# Edits to a nanobody against signal recognition particle 19 kDa protein

The surface covered by the modelled nanobody consisted of helices, a short stretch of strand and adjoining loops, with both charged and nonpolar side chains. It belonged to the signal recognition particle 19 kDa protein of Candidatus Verstraetearchaeota.

Target sequence: MSRDRNYLVVWPAYFDSQRTRLEGRKVPKALSVEAPSVELIYEVCKELGLAPILELDKRLPRSHWEKSGRVLIKKVKKKTDLLMEIGKALHDKSLALKLKPGSKSK

Starting nanobody (VHH): DVQLQESGGGSVQAGGSLTLSCTASGLISRILSMGWYRQAPGKERELIATILDSGFINYKDSVQGRFIITRDNTGDNTKSTVTLQMNRLKPEDTAVYYCNTSDYRTGEETWGQGTRVTVSS

Here is the predicted structure of the unmutated complex.
Amino acid sequence: MSRDRNYLVVWPAYFDSQRTRLEGRKVPKALSVEAPSVELIYEVCKELGLAPILELDKRLPRSHWEKSGRVLIKKVKKKTDLLMEIGKALHDKSLALKLKPGSKSK
Amino acid sequence: DVQLQESGGGSVQAGGSLTLSCTASGLISRILSMGWYRQAPGKERELIATILDSGFINYKDSVQGRFIITRDNTGDNTKSTVTLQMNRLKPEDTAVYYCNTSDYRTGEETWGQGTRVTVSS
């Protein structure tokens, strides 16, 4: 009823400049950031209008010992095109803000 | 459910300053960011500033250096308040400003009612 759309699963590993492609990176290093937080990826997806949902407790299947979380997004175009857009936005935001993901002050 | 309450706004002459405030209450553990959008007459709503729980802050280029978003970390854990300090205001900043957040588990957005800001030359 309210959820009749296809979605895509997006993992932080996809955009991690510290990973090889074999280790799960899915975009060029020029569109990557060091150790991206799932929260930052969620926010980038929200800003791109992709209607993201954040699942904090999910683990990447090939790295089941790492709890990285994941983001689900609207499939509005090909996955590869969406990943490039997210990676570019994430990279640009990381450069502009200088604040590293994964460190919190409350 | 998350509820948003906006305050602030008003009219000033160019060069002036205004402060907007937005307080989130209810299921605030479900939100990771709060931000402001604005909508000028005849234009689409545009994102101008966000602040994440992690401390990341993002500004639209046209307000960078003039607007300052901050989070109030005083000890009321049932509410989360963000403040947008708007300095050196220009007539093109005239718009209705909306506070926004989303429940990260469901994707449901919550919008404030809108706060008018008018900057006269």
């Amino acid at each position: 009823m309210s959820r009749d759309r296809n979605y895509l699963v997006v993992w932080p590993a996809y955009f991690d400049s510290q990973r090889t492609r074999l280790e799960g990176r899915k975009v060029p290093k020029a569109l990557s950031v060091e150790a991206p937080s799932v929260e930052l990826i969620y926010e980038v997806c929200k800003e791109l209008g992709l209607a993201p949902i954040l699942e904090l407790d999910k683990r990447l299947p090939r790295s089941h010992w790492e709890k990285s979380g994941r983001v689900l997004i609207k499939k509005v175009k090909k996955k590869t095109d969406l990943l490039m857009e997210i990676g570019k936005a994430l990279h640009d935001k990381s450069l502009a803000l200088k604040l590293k993901p994964g460190s919190k002050s409350k | 459910d998350v509820q948003l309450q906006e305050s602030g706004g008003g009219s000033v002459q160019a060069g002036g300053s205004l402060t907007l405030s937005c307080t989130a209450s209810g299921l605030i553990s479900r939100i990771l960011s709060m931000g402001w959008y604005r909508q000028a007459p005849g234009k689409e709503r545009e994102l101008i500033a966000t602040i994440l729980d992690s401390g990341f802050i993002n500004y639209k280029d046209s307000v960078q250096g003039r607007f300052i978003i901050t989070r109030d970390n005083t000890g009321d854990n049932t509410k989360s308040t963000v403040t947008l300090q708007m300095n050196r205001l220009k007539p093109e900043d005239t718009a209705v400003y909306y506070c926004n957040t989303s429940d990260y588990r469901t994707g449901e957005e919550t919008w404030g009612q809108g706060t008018r800001v008018t900057v006269s030359s």

All structures were predicted, and every binding outcome was computed from their interfaces rather than measured. Each design was compared with its parent, the best design up to that point. Residues are numbered sequentially along each chain, not by an antibody scheme.

## CDR2 and CDR3 of the starting binder

For S54T, in CDR2, the model predicted impaired binding to the target. Threonine kept the hydroxyl of binder Ser54 and added a methyl group. Neither this design nor its parent could be placed reliably on the target, so no contact explained the decline.

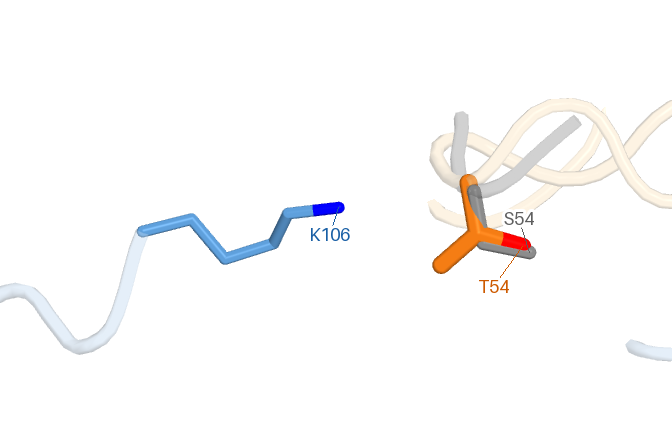
Close-up of S54T with target Lys106; in the close-ups, the old side chain is gray, the new one orange and target residues blue. Only one of the repeated predictions is pictured each time, with dashes for its possible hydrogen bonds; the description keeps to bonds found in a majority of the models.

T101G/G107N was expected to impair binding. The edits removed a side chain at one CDR3 position and added one at another, which may have shifted the loop's flexibility, but the binding mode remained uncertain.

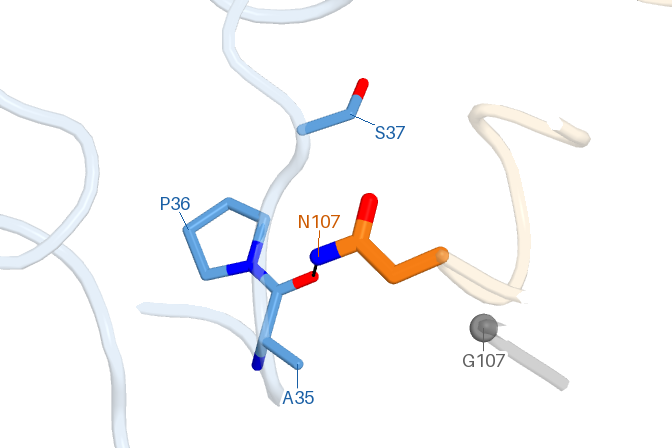
Close-up of G107N with target Ala35, Pro36 and Ser37.

The N58D/D103E variant lost predicted affinity. It introduced a negative charge in CDR2 and lengthened an acidic side chain in CDR3. Without a dependable complex, neither change could be tied to a target residue.

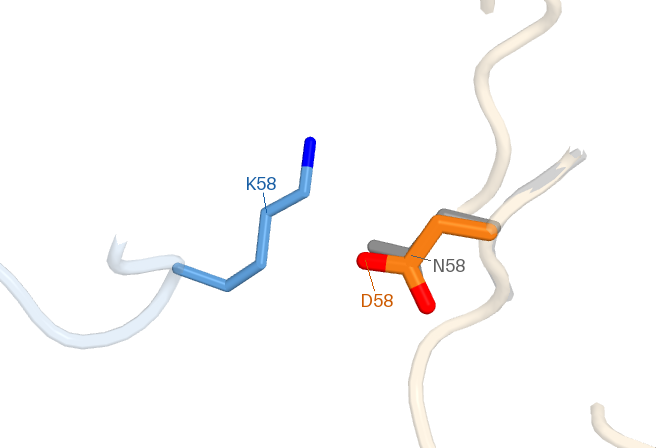
Close-up of N58D with target Lys58.

The S54N variant's modelled engagement with the target faded. An amide replaced the CDR2 hydroxyl, again with no settled orientation to interpret. The starting sequence remained the parent.

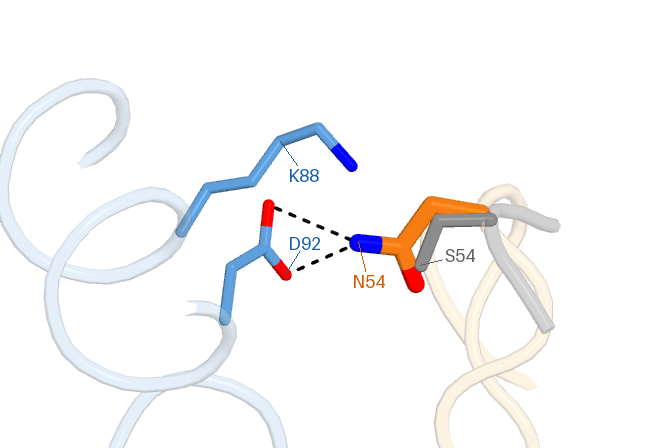
Close-up of S54N with target Lys88 and Asp92.

## Position 32 in CDR1

For L32A, the model predicted greatly improved binding. The nanobody now adopted a well-defined position, although binder Ala32 only grazed target Tyr42. So slight a contact was unlikely to account for the gain. More plausibly, the larger leucine had obstructed the approach or favored a less suitable CDR1 shape. This design became the parent.

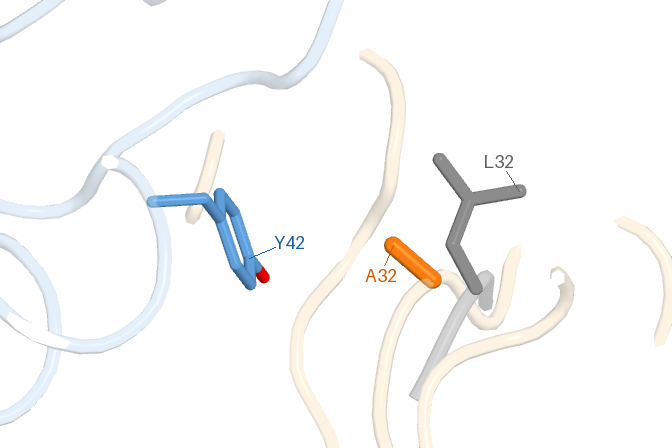
Close-up of L32A with target Tyr42.

## The loops facing the target helix

T50S/Y104R was predicted to improve binding. In CDR2, Ser50 kept the hydrogen bond that Thr50 had made to target Glu43, while in CDR3, Arg104 merely brushed target Ile53, as the tyrosine had. The added positive charge might have suited this glutamate-rich region, but the contacts did not explain the gain or show which edit produced it. Both were carried forward.

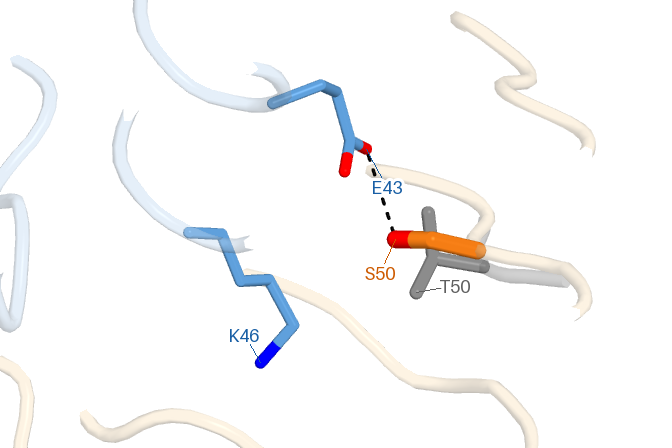
Close-up of T50S with target Glu43 and Lys46.

The F56L/R105V variant lost much of its predicted affinity. In the parent, Phe56 of CDR2 lay against target Glu39, Leu40 and Glu43, whereas Arg105 of CDR3 had only marginal contact with target Ile53. The variant had no reliable placement. A flat aromatic ring may have covered the target leucine and the nonpolar stems of the glutamates better than a branched side chain could, although the lost arginine could also have mattered.

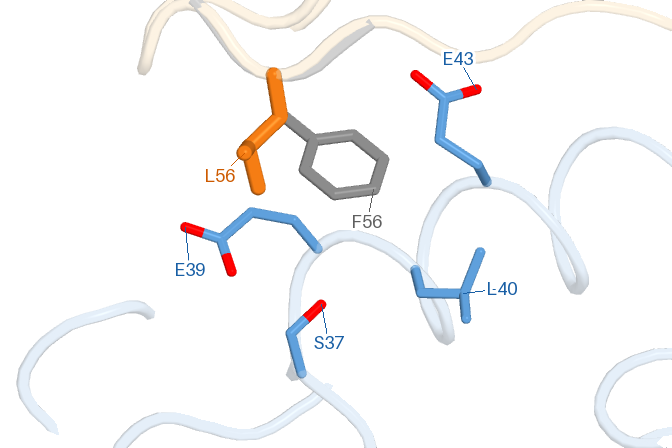
Close-up of F56L with target Ser37, Glu39, Leu40 and Glu43.

With N100Y/S102K, modelled engagement with the target faded sharply. Asn100 and Ser102 of CDR3 had each formed a hydrogen bond to target Lys46, and the variant no longer docked convincingly. A bulky ring could have crowded that lysine, and a new positive charge could have repelled it.

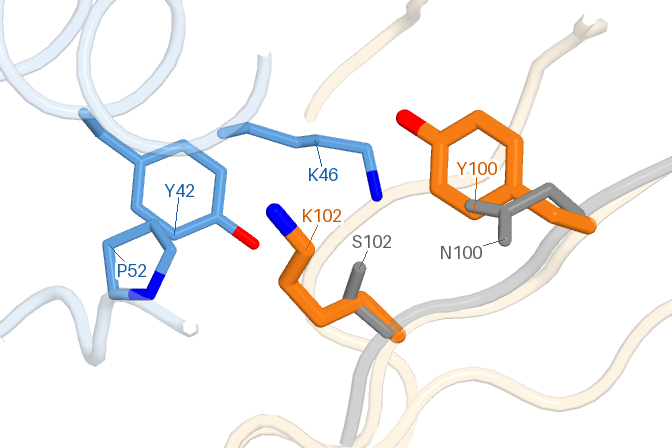
Close-up of N100Y/S102K with target Tyr42, Lys46 and Pro52.

For S33D/S54T, the model predicted improved binding. In CDR1, Ser33 had only skimmed target Tyr42 and Lys46. Asp33 rested against both, forming a hydrogen bond with the tyrosine and a salt bridge with the lysine, natural partners for a carboxylate. In CDR2, Ser54 had scarcely reached target Glu39, whereas Thr54 packed against target Leu56, plausibly through its extra methyl group.

The edits were not separated in this parent, so neither could take sole credit. S54T alone had fared worse earlier, but in a binder with no defined placement, suggesting that its value could depend on context. The double variant became the parent.

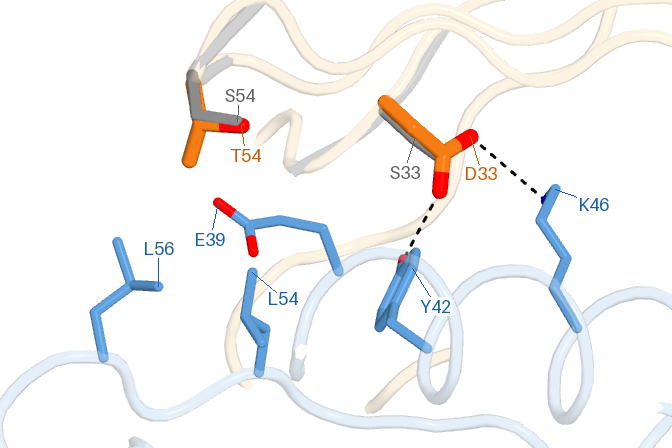
Close-up of S33D/S54T with target Glu39, Tyr42, Lys46, Leu54 and Leu56.

F56S/S102Y was predicted to impair binding severely. Binder Ser56 made no lasting contact where the phenylalanine had covered target Glu39, Leu40 and Glu43. Binder Tyr102 leaned on target Lys46 and Pro52 but lacked the serine's hydrogen bond to the lysine. The nanobody also sat differently, and the new packing apparently did not make up for what was lost.

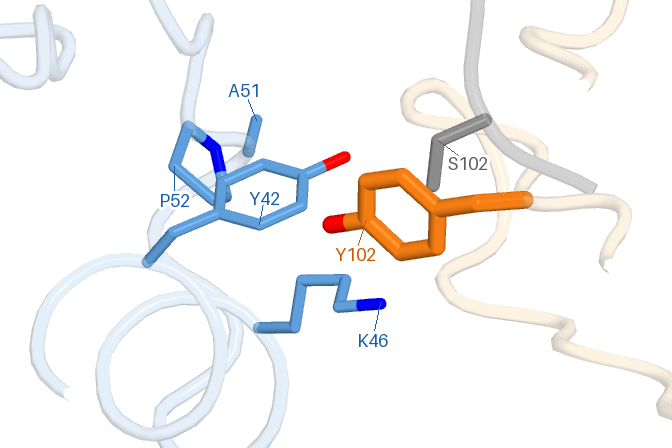
Close-up of S102Y with target Tyr42, Lys46, Ala51 and Pro52.

## The edges of the interface

The G107E variant suffered a large loss of predicted affinity. Gly107 of CDR3 had lightly touched target Ala51, Pro52 and Ile53, and with glutamate there the complex became uncertain. This largely nonpolar stretch may have offered neither room nor a partner for a charged side chain, or the loop may have needed the backbone freedom of glycine. Light contact therefore did not mean that a position was free to change.

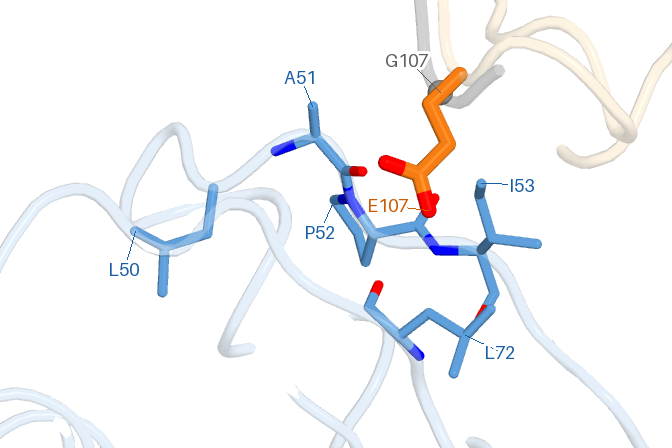
Close-up of G107E with target Leu50, Ala51, Pro52, Ile53 and Leu72.

The N58H variant's computed engagement with the target weakened. Asn58 of CDR2 had rested on target Glu43 and formed hydrogen bonds with target Glu47 and Lys93. Histidine kept the contacts with both glutamates but only packed against Lys93. A new salt bridge between binder Asp61 and that lysine did not rescue the design. An amide can donate and accept hydrogen bonds at once, and its compact shape may have fitted better between the acid and the base.

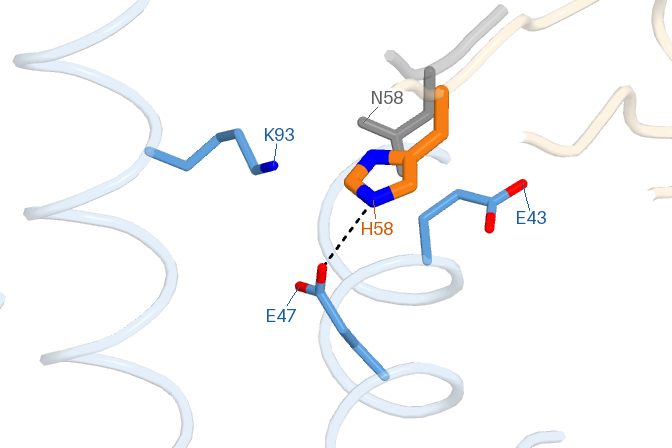
Close-up of N58H with target Glu43, Glu47 and Lys93.

For R104K, the model predicted essentially unaltered binding. Lysine preserved both the positive charge of this CDR3 position and its glancing contact with target Ile53, which suggested no special need for arginine. The parent, with Arg104, was retained.

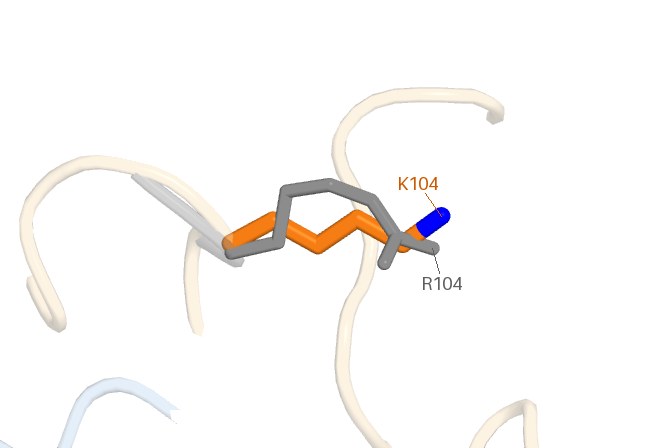
Close-up of R104K, with no target residue near enough to be drawn.

## Around target Tyr42 and the adjoining strand

L52F/S102G caused a large drop in predicted binding. Leu52 of CDR2 had packed against target Glu39 and Tyr42, and Phe52 reached target Leu54 as well. Binder Gly102, however, gave up the hydrogen bond to target Lys46 and only grazed it and Tyr42.

The effects spread to neighboring residues. Binder Ala32 and Leu47 gained packing on target Tyr42 and Glu43, respectively, but binder Asp33 and Tyr37 stopped packing on target Lys46. Asp33 also lost its hydrogen bond to target Tyr42 and came close to the like charge of target Glu43. The larger ring, the missing hydroxyl or both appeared to have disturbed the polar network.

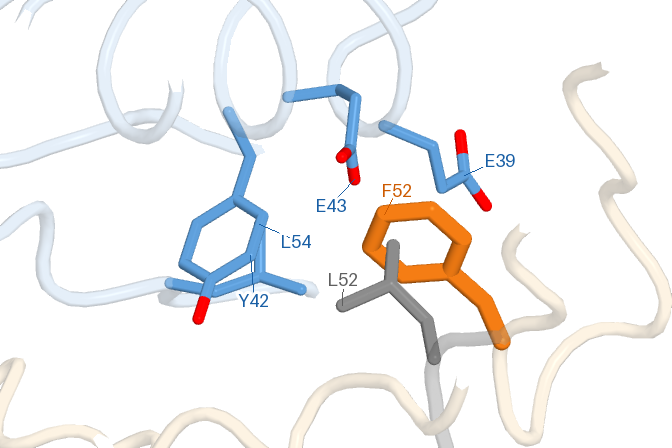
Close-up of L52F with target Glu39, Tyr42, Glu43 and Leu54.

The D33E/R105H variant lost a great deal of predicted affinity. The binding mode changed: instead of engaging target Tyr42 and Lys46, binder Glu33 lay against target Pro28 and Lys29 and formed hydrogen bonds to the backbone of Lys29 and Ala30. Binder His105 lost the arginine's faint contact with target Ile53. Glutamate kept the charge but may have been too long for the original site, although R105H could have contributed.

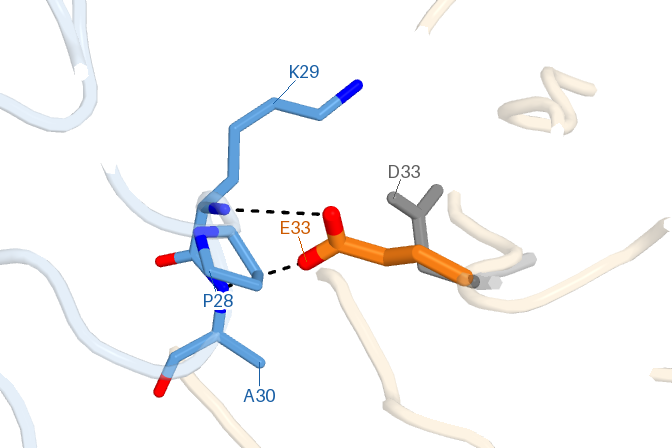
Close-up of D33E with target Pro28, Lys29 and Ala30.

With F56S/G107N, modelled engagement with the target fell steeply. The edits removed the CDR2 ring from target Glu39, Leu40 and Glu43 and added a CDR3 side chain beside target Ala51, Pro52 and Ile53. No trustworthy complex emerged. Both positions had figured in earlier large losses, so either could have been responsible.

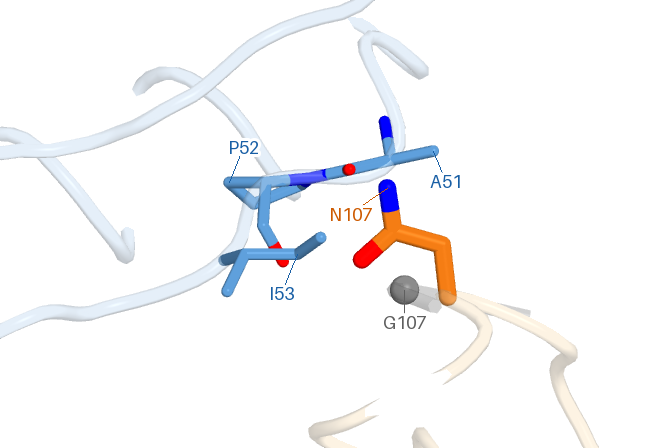
Close-up of G107N with target Ala51, Pro52 and Ile53.

For L52Y/Y59F, the model predicted greatly impaired binding. In the parent's CDR2, Leu52 sat against target Glu39 and Tyr42, and Tyr59 made a backbone hydrogen bond to target Lys93. The variant could not be placed with confidence. Because a bond made by the binder's backbone would not require the tyrosine hydroxyl, crowding at position 52 was a plausible cause, consistent with the L52F design but not isolated.

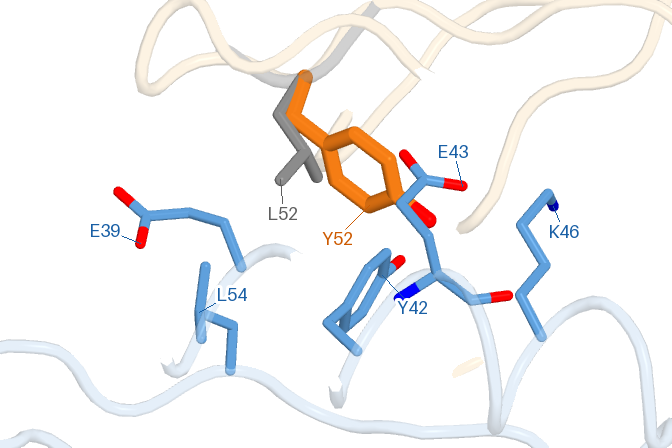
Close-up of L52Y with target Glu39, Tyr42, Glu43, Lys46 and Leu54.

T54E/F56I was predicted to weaken binding greatly. Binder Thr54 had packed against target Leu56, and binder Phe56 against target Glu39, Leu40 and Glu43, but the variant had no settled orientation. The new glutamate may have been repelled by target Glu39, and isoleucine, though nonpolar, lacked the broad face of the ring.

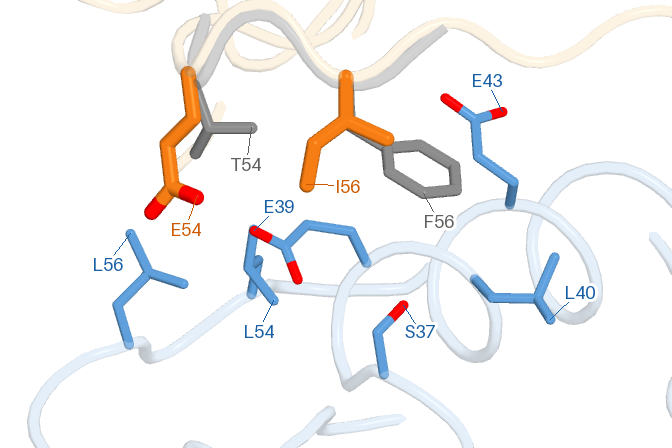
Close-up of T54E/F56I with target Glu39, Leu40, Glu43, Leu54 and Leu56.

The D33S/T106Y variant lost predicted affinity by a wide margin. It removed the carboxylate that had engaged target Tyr42 and Lys46, and put a large ring where Thr106 of CDR3 had just brushed target Ala51 and Ile53. Its placement was unreliable. Earlier parents had docked with Ser33, so the tyrosine may have added to the cost of the missing salt bridge.

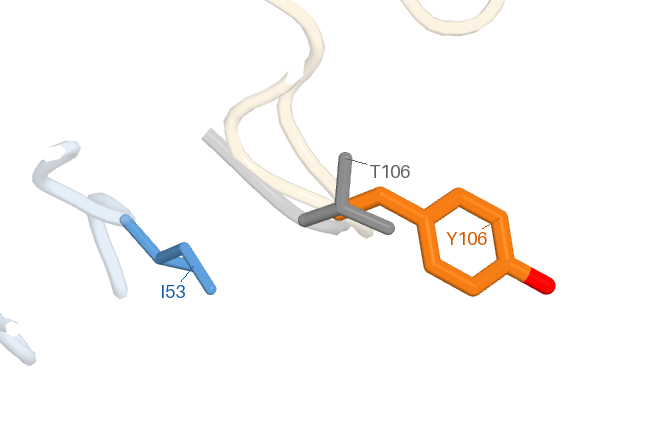
Close-up of T106Y with target Ile53.

## The interface as a whole

The best design overall was L32A/S33D/T50S/S54T/Y104R. It was predicted to bind far better than the starting nanobody, and its interface was modelled with confidence.

Final sequence: DVQLQESGGGSVQAGGSLTLSCTASGLISRIADMGWYRQAPGKERELIASILDTGFINYKDSVQGRFIITRDNTGDNTKSTVTLQMNRLKPEDTAVYYCNTSDRRTGEETWGQGTRVTVSS

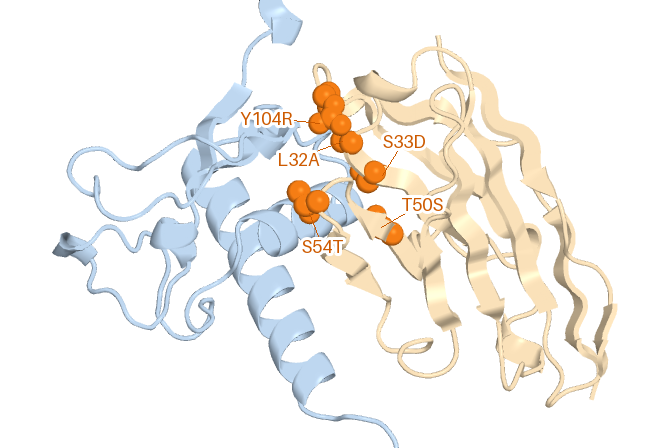
The final complex, with the target in pale blue, the binder in pale orange and the side chains that differ from the start as orange spheres.

The predictions favored a binder that surrounded target Lys46 with acidic and small polar side chains. Binder Asp33 and Glu109 supplied salt bridges, Asn100 and Ser102 supplied hydrogen bonds, and framework Tyr37 and Leu47 packed against the lysine. Asp33 also bonded to target Tyr42. In CDR2, the favored polar groups were a small hydroxyl at position 50 for target Glu43 and an amide at 58 for target Glu47 and Lys93, alongside the backbone hydrogen bond at 59.

For packing, the predictions favored an aromatic ring at binder position 56 over target Glu39, Leu40 and Glu43, a leucine at 52 against target Glu39 and Tyr42, and a threonine at 54 against target Leu56. Most of these preferences rested on paired edits. Single edits supported alanine over leucine at binder position 32, asparagine over histidine at 58 and glycine over glutamate at 107, while arginine and lysine served about equally at 104.

The predictions disfavored designs that put rings at binder positions 52, 100, 102 or 106, replaced Phe56, or added an acid at 54 or 107. They also disfavored those that changed Asp33, even to glutamate, or exchanged the hydroxyl of Ser102 for glycine or for a positive charge beside target Lys46.